# Antibody mutations at a flagellin interface

Target, flagellin: MSGNEQIVNAYFEPADNIPIELDQNKTQDKIKFGVEARICAVSVSHGNNDYVIVSLKKPEDTRPFWKAKFESGLNGQIFIQPIPKNGLTELEVSIEPKEGTQIADSVIVNISYI

Starting antibody Fv, numbered sequentially along each chain: VH: EVQLQESGAELMKPGASVKISCKATGYLSNYLNLEWIKQRPGHSLEWIGEIWLVVEDAYYNEKVKGKVTFTADASSNTAYMQLSSLTSEDSAVYYCAREYPDTYYWGQGTTLTVSS VL: DIELTQSPATLSVTPGDSVSLSCRASQSVGNDLHWYQQKSHESPRLLIKYADQLESGIPSRFSGSGSGTDFTLSINSVETEDFGVYFCQQDSSGLLTFGGGTKLDIK

The predicted pose of the binder on its target:
């Protein structure tokens, strides 16, 4: 096991965590941070039969700065370098189903930020 | 580190279609995206768009709508750019690139020549 | 789109001179501005990221400064290997745009 990434220094401590509940009737939501923030982790919990796609975007941008698929269950991503590099004051979180499928169950997205 | 290897140079006739590939190797993640950039001789660089390989979602510069299609093979970490209805204005070097985590990796470029 | 205007278009210098290249954005890009060097028949080479962060492996004679709309690439004591075209690039709005370039000619 490589120890050259110091475990004690591998991750940033978040300032707060914000859960967002999304579903087929509400496929996106916005978070207004009280300060300029950067995202250091995302966790996603859902019980849909197929994966869902989660996108993170600045509301003013034309495309997301991060996009990934999440299998059913509880899964997460930690960002060793918090994103976006320039920070943001508002975050748009969106979900999409796998092509040809529907989001039949709610998706909980927890955003950790500093 | 990431390495990007593009397919070889192409000589094409007007009206044809061509597919250029970019294979990523090295330190990769499950949210790999690749960007495509065009440079005509003597001109600056022009962003064409990007593809997120695992989800196969593409975002295009509005200027290239109808000209360019991105596809990907996530299992081989390879992105493809197809250009259709080629004209002489499509003659350029095409780069793939990736920013991760806060630095840029560039392919070596694919030279496309469209000659009547 | 955010336009990046580089000046001068061409700059001729003698090795040993110090130079500054300008990049001006049509609207604020914060510090999301990067500098590249491109030599003939080569892919671009990243020099400076996020306005002022020197990329690993780039000589310390290169430096960057600025924020918002006005940015400068400085080369202290130009060497013959520095000739080429220098581009600025931004992606603060989710669209990548590049400046028109400054050609650095060694006299």
């Amino acid at each position: 096991m490589s120890g050259n990434e110091q475990i004690v220094n591998a991750y940033f401590e978040p300032a707060d965590n914000i859960p967002i509940e999304l579903d087929q009737n509400k496929t996106q939501d916005k978070i207004k941070f009280g300060v300029e923030a950067r995202i250091c982790a995302v966790s996603v919990s859902h019980g849909n039969n197929d994966y869902v796609i989660v996108s993170l975007k600045k509301p003013e941008d034309t495309r997301p700065f991060w996009k990934a698929k999440f299998e059913s269950g509880l899964n997460g991503q930690i960002f060793i370098q918090p994103i976006p590099k320039n920070g943001l004051t508002e975050l748009e979180v969106s979900i999409e189903p796998k092509e040809g499928t529907q989001i039949a169950d709610s998706v909980i997205v927890n955003i950790s930020y500093i | 580190e990431v390495q990007l290897q593009e397919s070889g140079a192409e000589l094409m006739k007007p009206g044809a279609s061509v597919k250029i590939s970019c294979k990523a190797t090295g330190y990769l993640s499950n949210y790999l995206n690749l960007e495509w950039i065009k440079q005509r001789p003597g001109h600056s660089l022009e962003w064409i768009g990007e593809i997120w390989l695992v989800v196969e979602d593409a975002y295009y510069n509005e200027k290239v709508k109808g000209k360019v299609t991105f596809t990907a093979d996530a299992s081989s970490n390879t992105a493809y750019m197809q250009l259709s209805s080629l004209t002489s204005e499509d003659s350029a070097v095409y780069y793939c690139a990736r920013e991760y985590p806060d630095t840029y990796y560039w392919g070596q470029g694919t030279t496309l020549t469209v000659s009547s | 789109d955010i336009e990046l205007t580089q000046s001068p278009a061409t700059l001729s210098v003698t090795p040993g001179d110090s130079v500054s290249l300008s990049c001006r954005a049509s609207q604020s890009v914060g510090n999301d501005l990067h500098w590249y060097q491109q030599k003939s028949h080569e892919s671009p080479r990243l020099l400076i990221k996020y306005a002022d962060q020197l990329e690993s492996g780039i000589p310390s004679r290169f430096s960057g400064s600025g924020s918002g709309t006005d940015f400068t690439l400085s080369i202290n004591s130009v060497e013959t290997e520095d000739f080429g075209v220098y581009f600025c690039q931004q992606d603060s709005s989710g669209l990548l745009t590049f400046g028109g370039g400054t050609k650095l000619d060694i006299k």

All structures and binding effects described here were computed, and none should be taken as an experimental measurement.

## Mutant 1: Light-chain L96V

Predicted affinity rose with light-chain L96V in CDR-L3. Leucine and valine both only grazed target Arg63, so the local contacts did not explain the gain. Elsewhere, heavy-chain Asp102 formed a salt bridge with target Lys85, while heavy-chain Glu35 lost its bridge to Arg63. The mutation was carried forward.

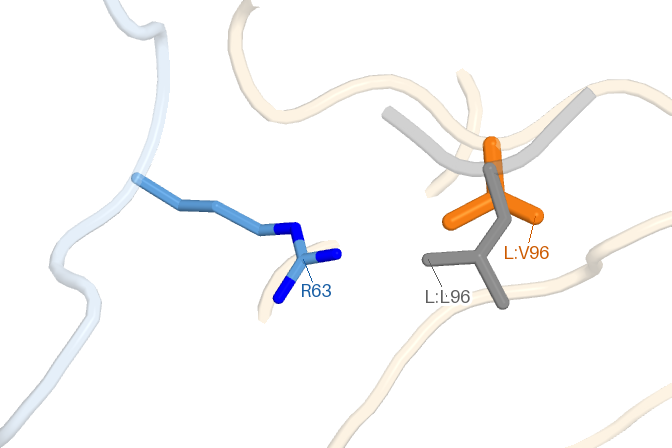
Light-chain L96V beside target Arg63, with the old side chain gray, the new one orange and the target blue. These views use one predicted model apiece and draw its polar contacts as dashes; the description keeps to bonds found in a majority of the models.

## Mutant 2: Heavy-chain E50L

Heavy-chain E50L in CDR-H2 was strongly disfavored by the calculation. Glutamate had both rested against target Arg63 and formed a salt bridge with it. Leucine preserved only the packing, which suggested that this arginine needed a charged partner. Glu50 was retained.

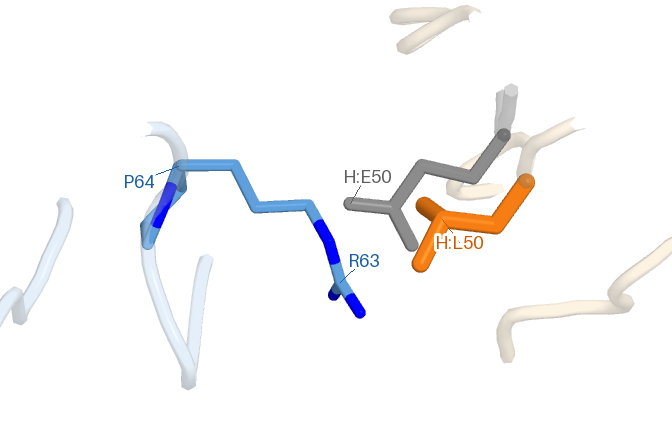
Heavy-chain E50L with target Arg63 and Pro64.

## Mutant 3: Heavy-chain D57S and Y59F, light-chain D91M

Combining heavy-chain D57S and Y59F with light-chain D91M sharply lowered predicted affinity. In CDR-H2, Ser57 replaced a salt bridge to target Lys67 with a hydrogen bond. Phe59, lacking the tyrosine hydroxyl, lost its hydrogen bond to Lys67 and lay against target Thr62 and Arg63 instead of Arg63 and Pro64. In CDR-L3, Met91 gave up a salt bridge to Arg63. Any of these losses could have contributed, and none of the mutations was kept.

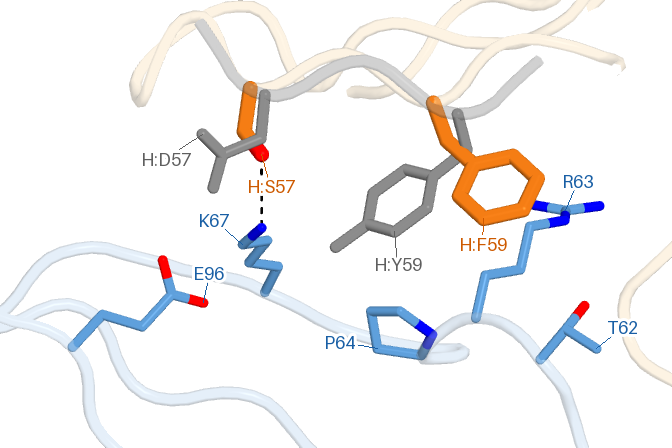
Heavy-chain D57S and Y59F with target Thr62, Arg63, Pro64, Lys67 and Glu96.

## Mutant 4: Light-chain S93K

Light-chain S93K in CDR-L3 left predicted affinity essentially unchanged. Both residues hydrogen-bonded to target Thr62 from backbone to backbone, an interaction that needs no particular side chain. Mutant 1 remained the best design so far.

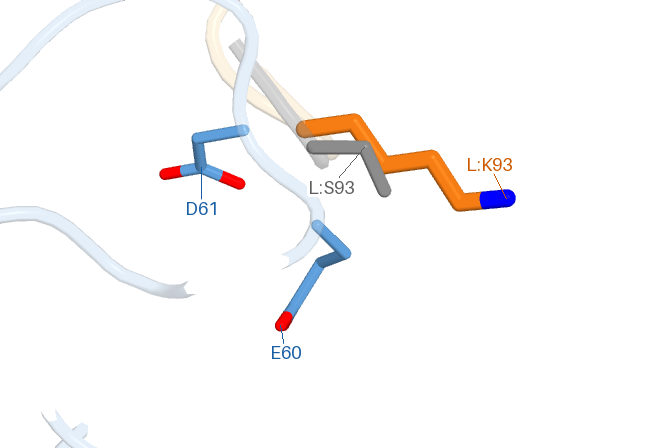
Light-chain S93K near target Glu60 and Asp61.

## Mutant 5: Heavy-chain P101G, light-chain N31D and L95R

The mutant carrying heavy-chain P101G and light-chain N31D and L95R was predicted to bind more weakly. Glycine in CDR-H3 lost most of the proline's contact with target Gln81, and Asp31 in CDR-L1 lost the asparagine's hydrogen bond to target Asn86. Arg95 in CDR-L3 made fuller contact with target Thr62 than leucine had. Meanwhile, the salt bridge to target Lys85 passed from heavy-chain Asp102 to Glu99. The individual effects could not be separated, and the set was dropped.

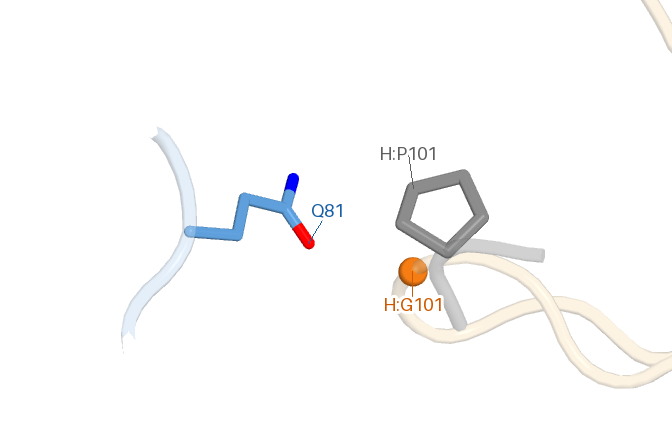
Heavy-chain P101G beside target Gln81.

## Mutant 6: Heavy-chain S29L and P101G, light-chain S93G

Predicted affinity fell with heavy-chain S29L and P101G plus light-chain S93G. Position 29 in CDR-H1 made no lasting target contact with either side chain. Gly101 traded packing against target Gln81 for a backbone hydrogen bond to target Lys85, and Gly93 lost the backbone bond to target Thr62. The glycines may have loosened both CDR3 loops, although neither was tested alone. The mutant was discarded.

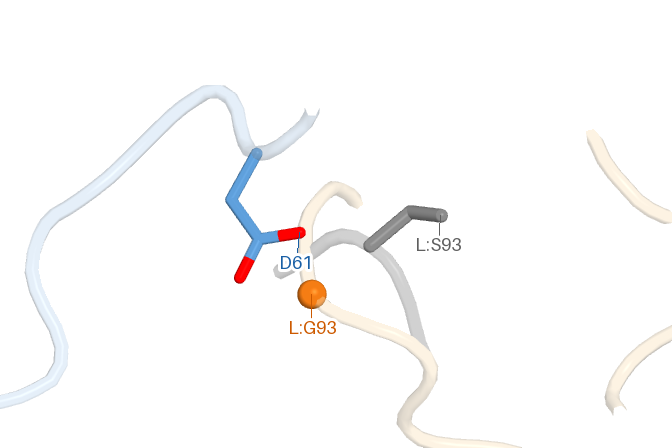
Light-chain S93G near target Asp61.

## Mutant 7: Heavy-chain Y31E and Y59E, light-chain D91E

The calculation strongly disfavored heavy-chain Y31E and Y59E together with light-chain D91E. In CDR-H1, Tyr31 had contacted target Trp66, Ala68 and Gln77, whereas glutamate met Lys67 and Ala68. Glu59 lost the tyrosine's contacts with target Pro64 and Lys67 and only brushed Arg63. Glu91 preserved the salt bridge to Arg63. The antibody also shifted on the target, making the cause harder to assign. Nothing was carried forward.

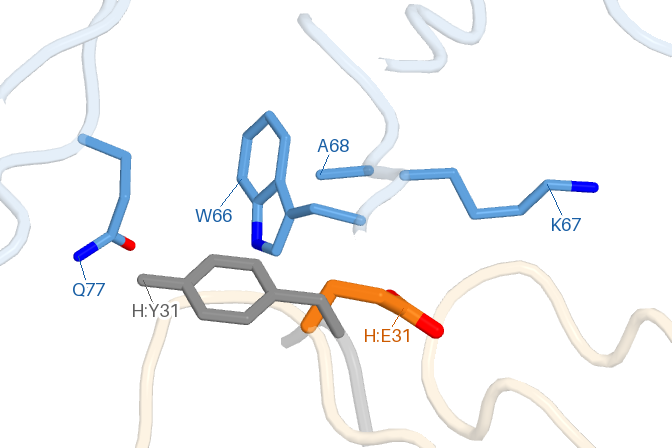
Heavy-chain Y31E with target Trp66, Lys67, Ala68 and Gln77.

## Mutant 8: Heavy-chain Y59H

With heavy-chain Y59H alone, predicted affinity fell steeply. Tyrosine had lain against target Arg63 and Pro64 while hydrogen-bonding to Lys67. The shorter histidine perhaps could not do both, but the mutant complex could not be modelled reliably enough to tell. Tyr59 stayed.

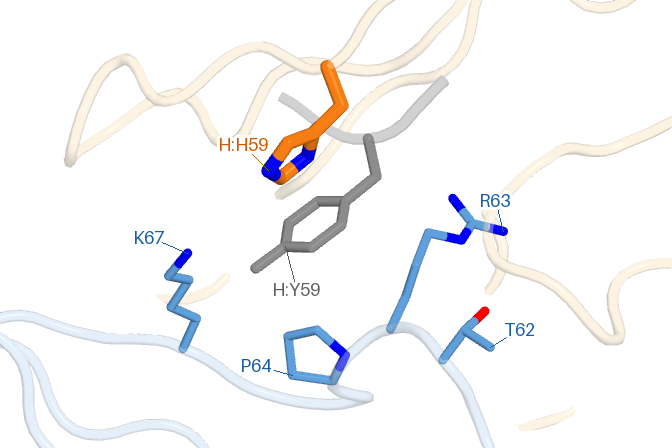
Heavy-chain Y59H with target Thr62, Arg63, Pro64 and Lys67.

## Mutant 9: Light-chain N31Y

Light-chain N31Y was predicted to bind more weakly. Asparagine had hydrogen-bonded to target Asn86, while the bulkier tyrosine found no stable contact. Neighboring light-chain Asp32 took up a hydrogen bond to Asn86, apparently without making good the loss. Asn31 was retained.

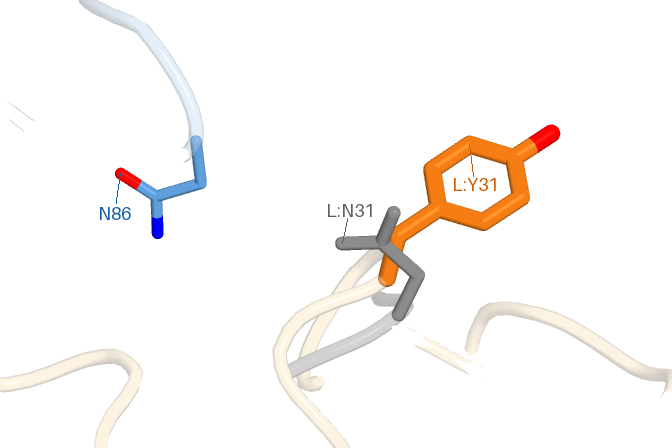
Light-chain N31Y near target Asn86.

## Mutant 10: Heavy-chain V54L, V55L and Y59F

Heavy-chain V54L, V55L and Y59F, all in CDR-H2, were predicted to bind much more weakly in combination. Leu54 drew away from target Lys69, while Leu55 added Lys69 to the valine's contacts with target Ile53, Lys67 and Ala68. Phe59 kept target Arg63 but lost Pro64 and the hydrogen bond to Lys67. Heavy-chain Asp57 also stopped packing against Lys67. A poorer fit around that lysine was a plausible cause, and the mutations were dropped.

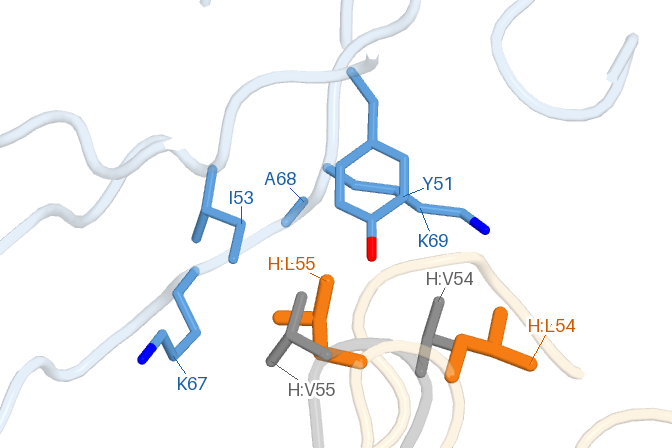
Heavy-chain V54L and V55L with target Tyr51, Ile53, Lys67, Ala68 and Lys69.

## Mutant 11: Heavy-chain Y31D

Heavy-chain Y31D was favored by the calculation. Aspartate gave up the tyrosine's contacts with target Ala68 and Gln77, but stayed against Trp66 and added a hydrogen bond to it. A well-placed polar interaction seemed to be worth more here than broad aromatic contact. This mutant, which also carried light-chain L96V, became the best design so far.

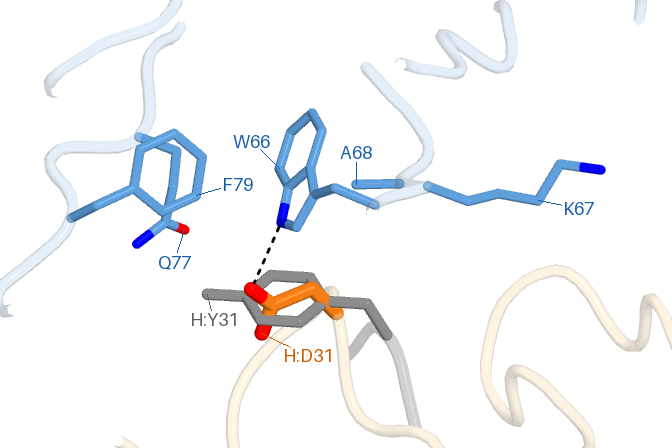
Heavy-chain Y31D with target Trp66, Lys67, Ala68, Gln77 and Phe79.

## Mutant 12: Heavy-chain V54F, light-chain S93L and L95R

Adding heavy-chain V54F and light-chain S93L and L95R gave a design predicted to bind more tightly. Phe54 had less contact with target Lys69 than valine, but CDR-L3 engaged the target more closely. Leu93 rested against target Glu60 and hydrogen-bonded through its backbone to Thr62, which serine had only skimmed in mutant 11. Arg95 also met Thr62, and light-chain Gly94 gained a backbone bond to it. Heavy-chain Glu50 lost its packing against target Arg63 but kept the salt bridge.

The closer fit of CDR-L3 may have explained the gain, though no single mutation could be credited. All three were carried forward.

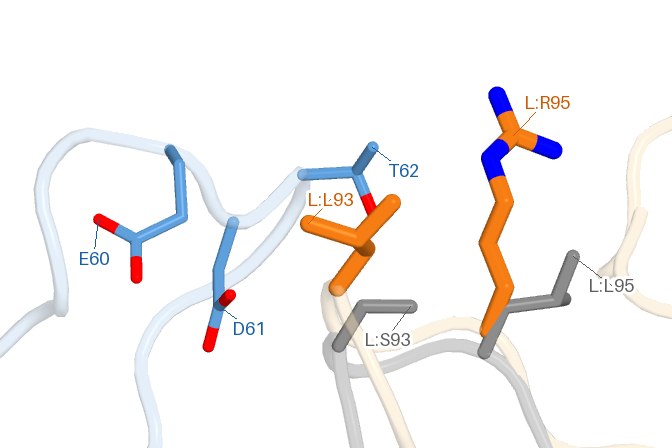
Light-chain S93L and L95R with target Glu60, Asp61 and Thr62.

## Mutant 13: Light-chain Y50A

Light-chain Y50A in CDR-L2 made little difference to predicted affinity. Alanine lost the ring's contacts with target Lys85 and Asn86, but other light-chain residues appeared to compensate. Asp32 met Asn86, His34 met Lys85, and Asp91 formed a salt bridge with Lys85. Mutant 12 remained the best design so far.

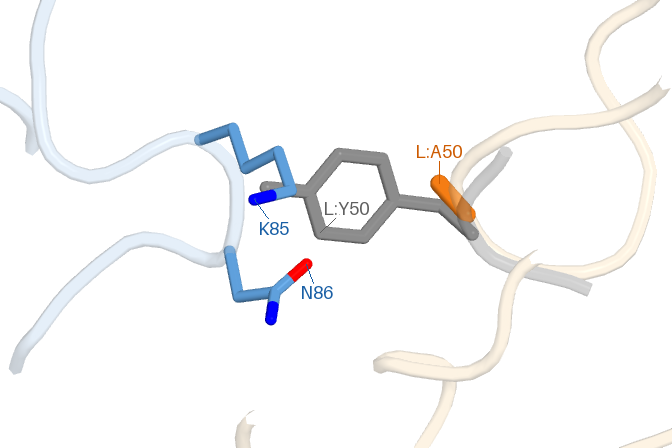
Light-chain Y50A with target Lys85 and Asn86.

## Mutant 14: Heavy-chain E99L

Predicted affinity fell with heavy-chain E99L in CDR-H3. Glutamate had made only slight contact with target Lys85, and leucine made no steady contact. Packing was also lost between heavy-chain Pro101 and target Gln81, light-chain Tyr50 and target Asn86, and light-chain Leu93 and target Glu60. Glu99 may therefore have helped to position the surrounding loops, and it was retained.

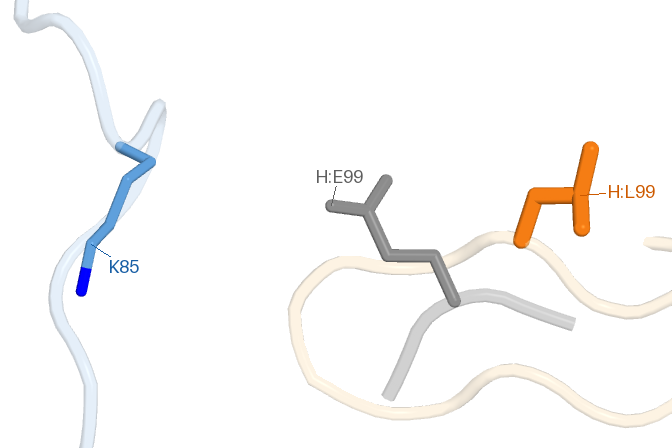
Heavy-chain E99L near target Lys85.

## Mutant 15: Heavy-chain D57Q

The calculation was about neutral toward heavy-chain D57Q. Aspartate had formed a salt bridge with target Lys67 but sat near the like-charged target Glu96. Uncharged glutamine hydrogen-bonded to both, so relief from repulsion probably offset the lost bridge. The mutation was not adopted.

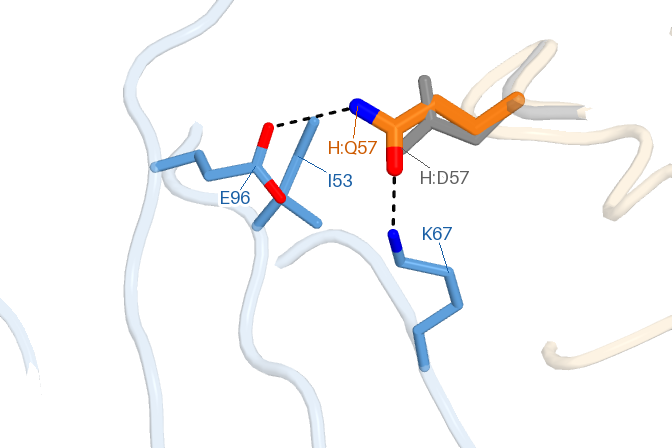
Heavy-chain D57Q with target Ile53, Lys67 and Glu96.

## Mutant 16: Light-chain Y50S

Predicted affinity held roughly level with light-chain Y50S. Serine replaced the ring's packing against target Lys85 and Asn86 with a hydrogen bond to Asn86. As with alanine, light-chain Asp32 and Asp91 engaged those target residues, suggesting that the ring was dispensable. With no gain from the change, Tyr50 stayed.

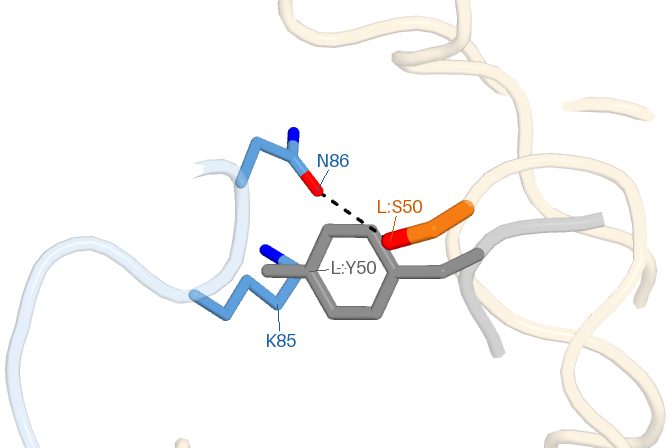
Light-chain Y50S with target Lys85 and Asn86.

## Mutant 17: Heavy-chain D31Y and F54V, light-chain N31D

The reversions D31Y and F54V in the heavy chain, combined with light-chain N31D, were strongly disfavored by the calculation. Heavy-chain Tyr31 contacted target Trp66, Gln77 and Phe79 but lost the hydrogen bond to Trp66, and Val54 regained contact with target Lys69. Light-chain position 31 only grazed target Asn86 before and after. The result agreed with the preference for heavy-chain Asp31 in mutant 11, although the other mutations may have contributed. The set was discarded.

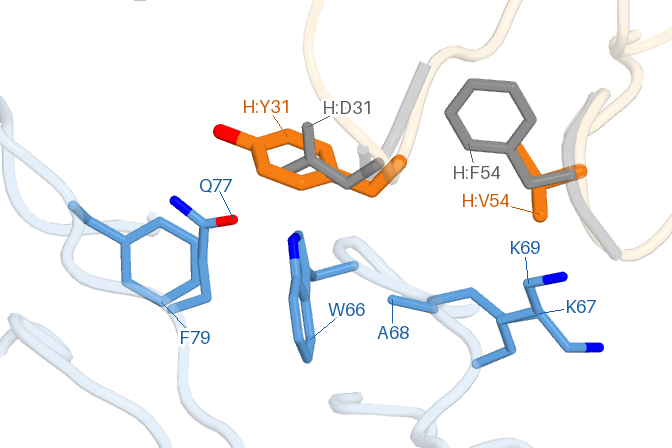
Heavy-chain D31Y and F54V with target Trp66, Lys67, Ala68, Lys69, Gln77 and Phe79.

## Mutant 18: Heavy-chain Y59Q

Heavy-chain Y59Q was predicted to bind more weakly. Glutamine kept neither the packing against target Arg63 and Pro64 nor the hydrogen bond to Lys67, and light-chain Gly94 lost its backbone bond to target Thr62. Hydrogen-bonding capacity without the tyrosine's shape and reach appeared insufficient, and the mutation was not kept.

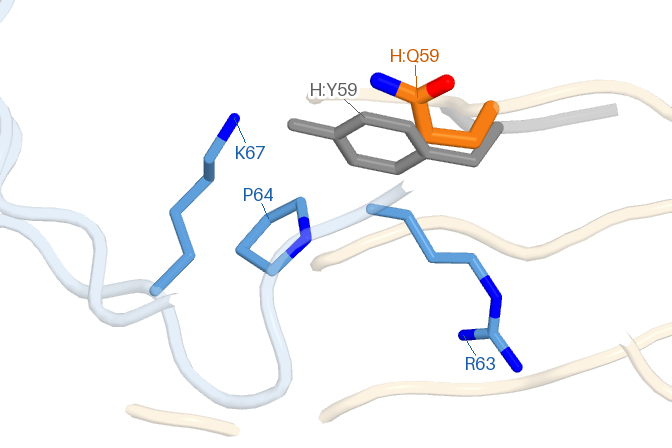
Heavy-chain Y59Q with target Arg63, Pro64 and Lys67.

## What the predictions favored against flagellin

Mutant 12 was the best design overall, with a confidently modelled interface and much higher predicted affinity than the starting antibody. It carried heavy-chain Y31D and V54F and light-chain S93L, L95R and L96V.

Final sequence: VH: EVQLQESGAELMKPGASVKISCKATGYLSNDLNLEWIKQRPGHSLEWIGEIWLFVEDAYYNEKVKGKVTFTADASSNTAYMQLSSLTSEDSAVYYCAREYPDTYYWGQGTTLTVSS VL: DIELTQSPATLSVTPGDSVSLSCRASQSVGNDLHWYQQKSHESPRLLIKYADQLESGIPSRFSGSGSGTDFTLSINSVETEDFGVYFCQQDSLGRVTFGGGTKLDIK

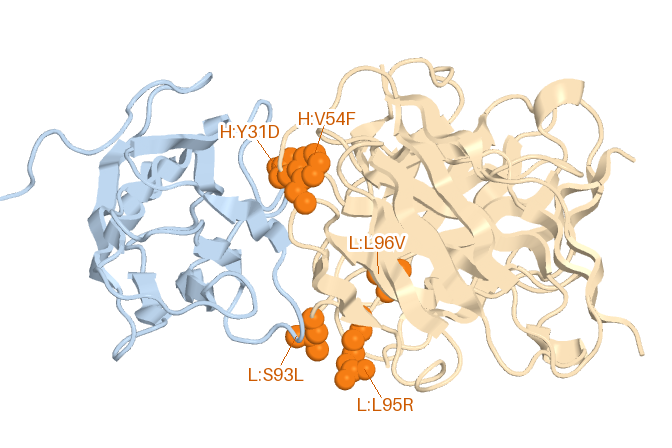
The final complex, with flagellin pale blue, the antibody pale orange and the side chains that differ from the start shown as orange spheres.

The predictions favored acidic partners for target Arg63, supplied by heavy-chain Glu50 and light-chain Asp91, with direct support strongest for Glu50. They also favored tyrosine at heavy-chain position 59, spanning target Arg63, Pro64 and Lys67. Every mutant that replaced it was disfavored.

Along the adjoining target strand, the calculation preferred aspartate to tyrosine at heavy-chain position 31, against Trp66, and accepted either aspartate or glutamine at position 57, near Lys67 and Glu96. Heavy-chain Trp52 and Val55 supplied nonpolar contact along this strand, though neither was varied alone. Light-chain Leu93 and Arg95, favored as a set with heavy-chain Phe54, accompanied close backbone bonding to target Thr62. Light-chain position 50 tolerated small side chains.

The predictions argued against leucine in place of heavy-chain Glu50 or Glu99, against tyrosine at light-chain position 31 and, less certainly, against glycine in place of heavy-chain Pro101. Overall, they favored keeping the charge pairs and hydrogen bonds around target residues Thr62 to Lys67 over simply adding bulk.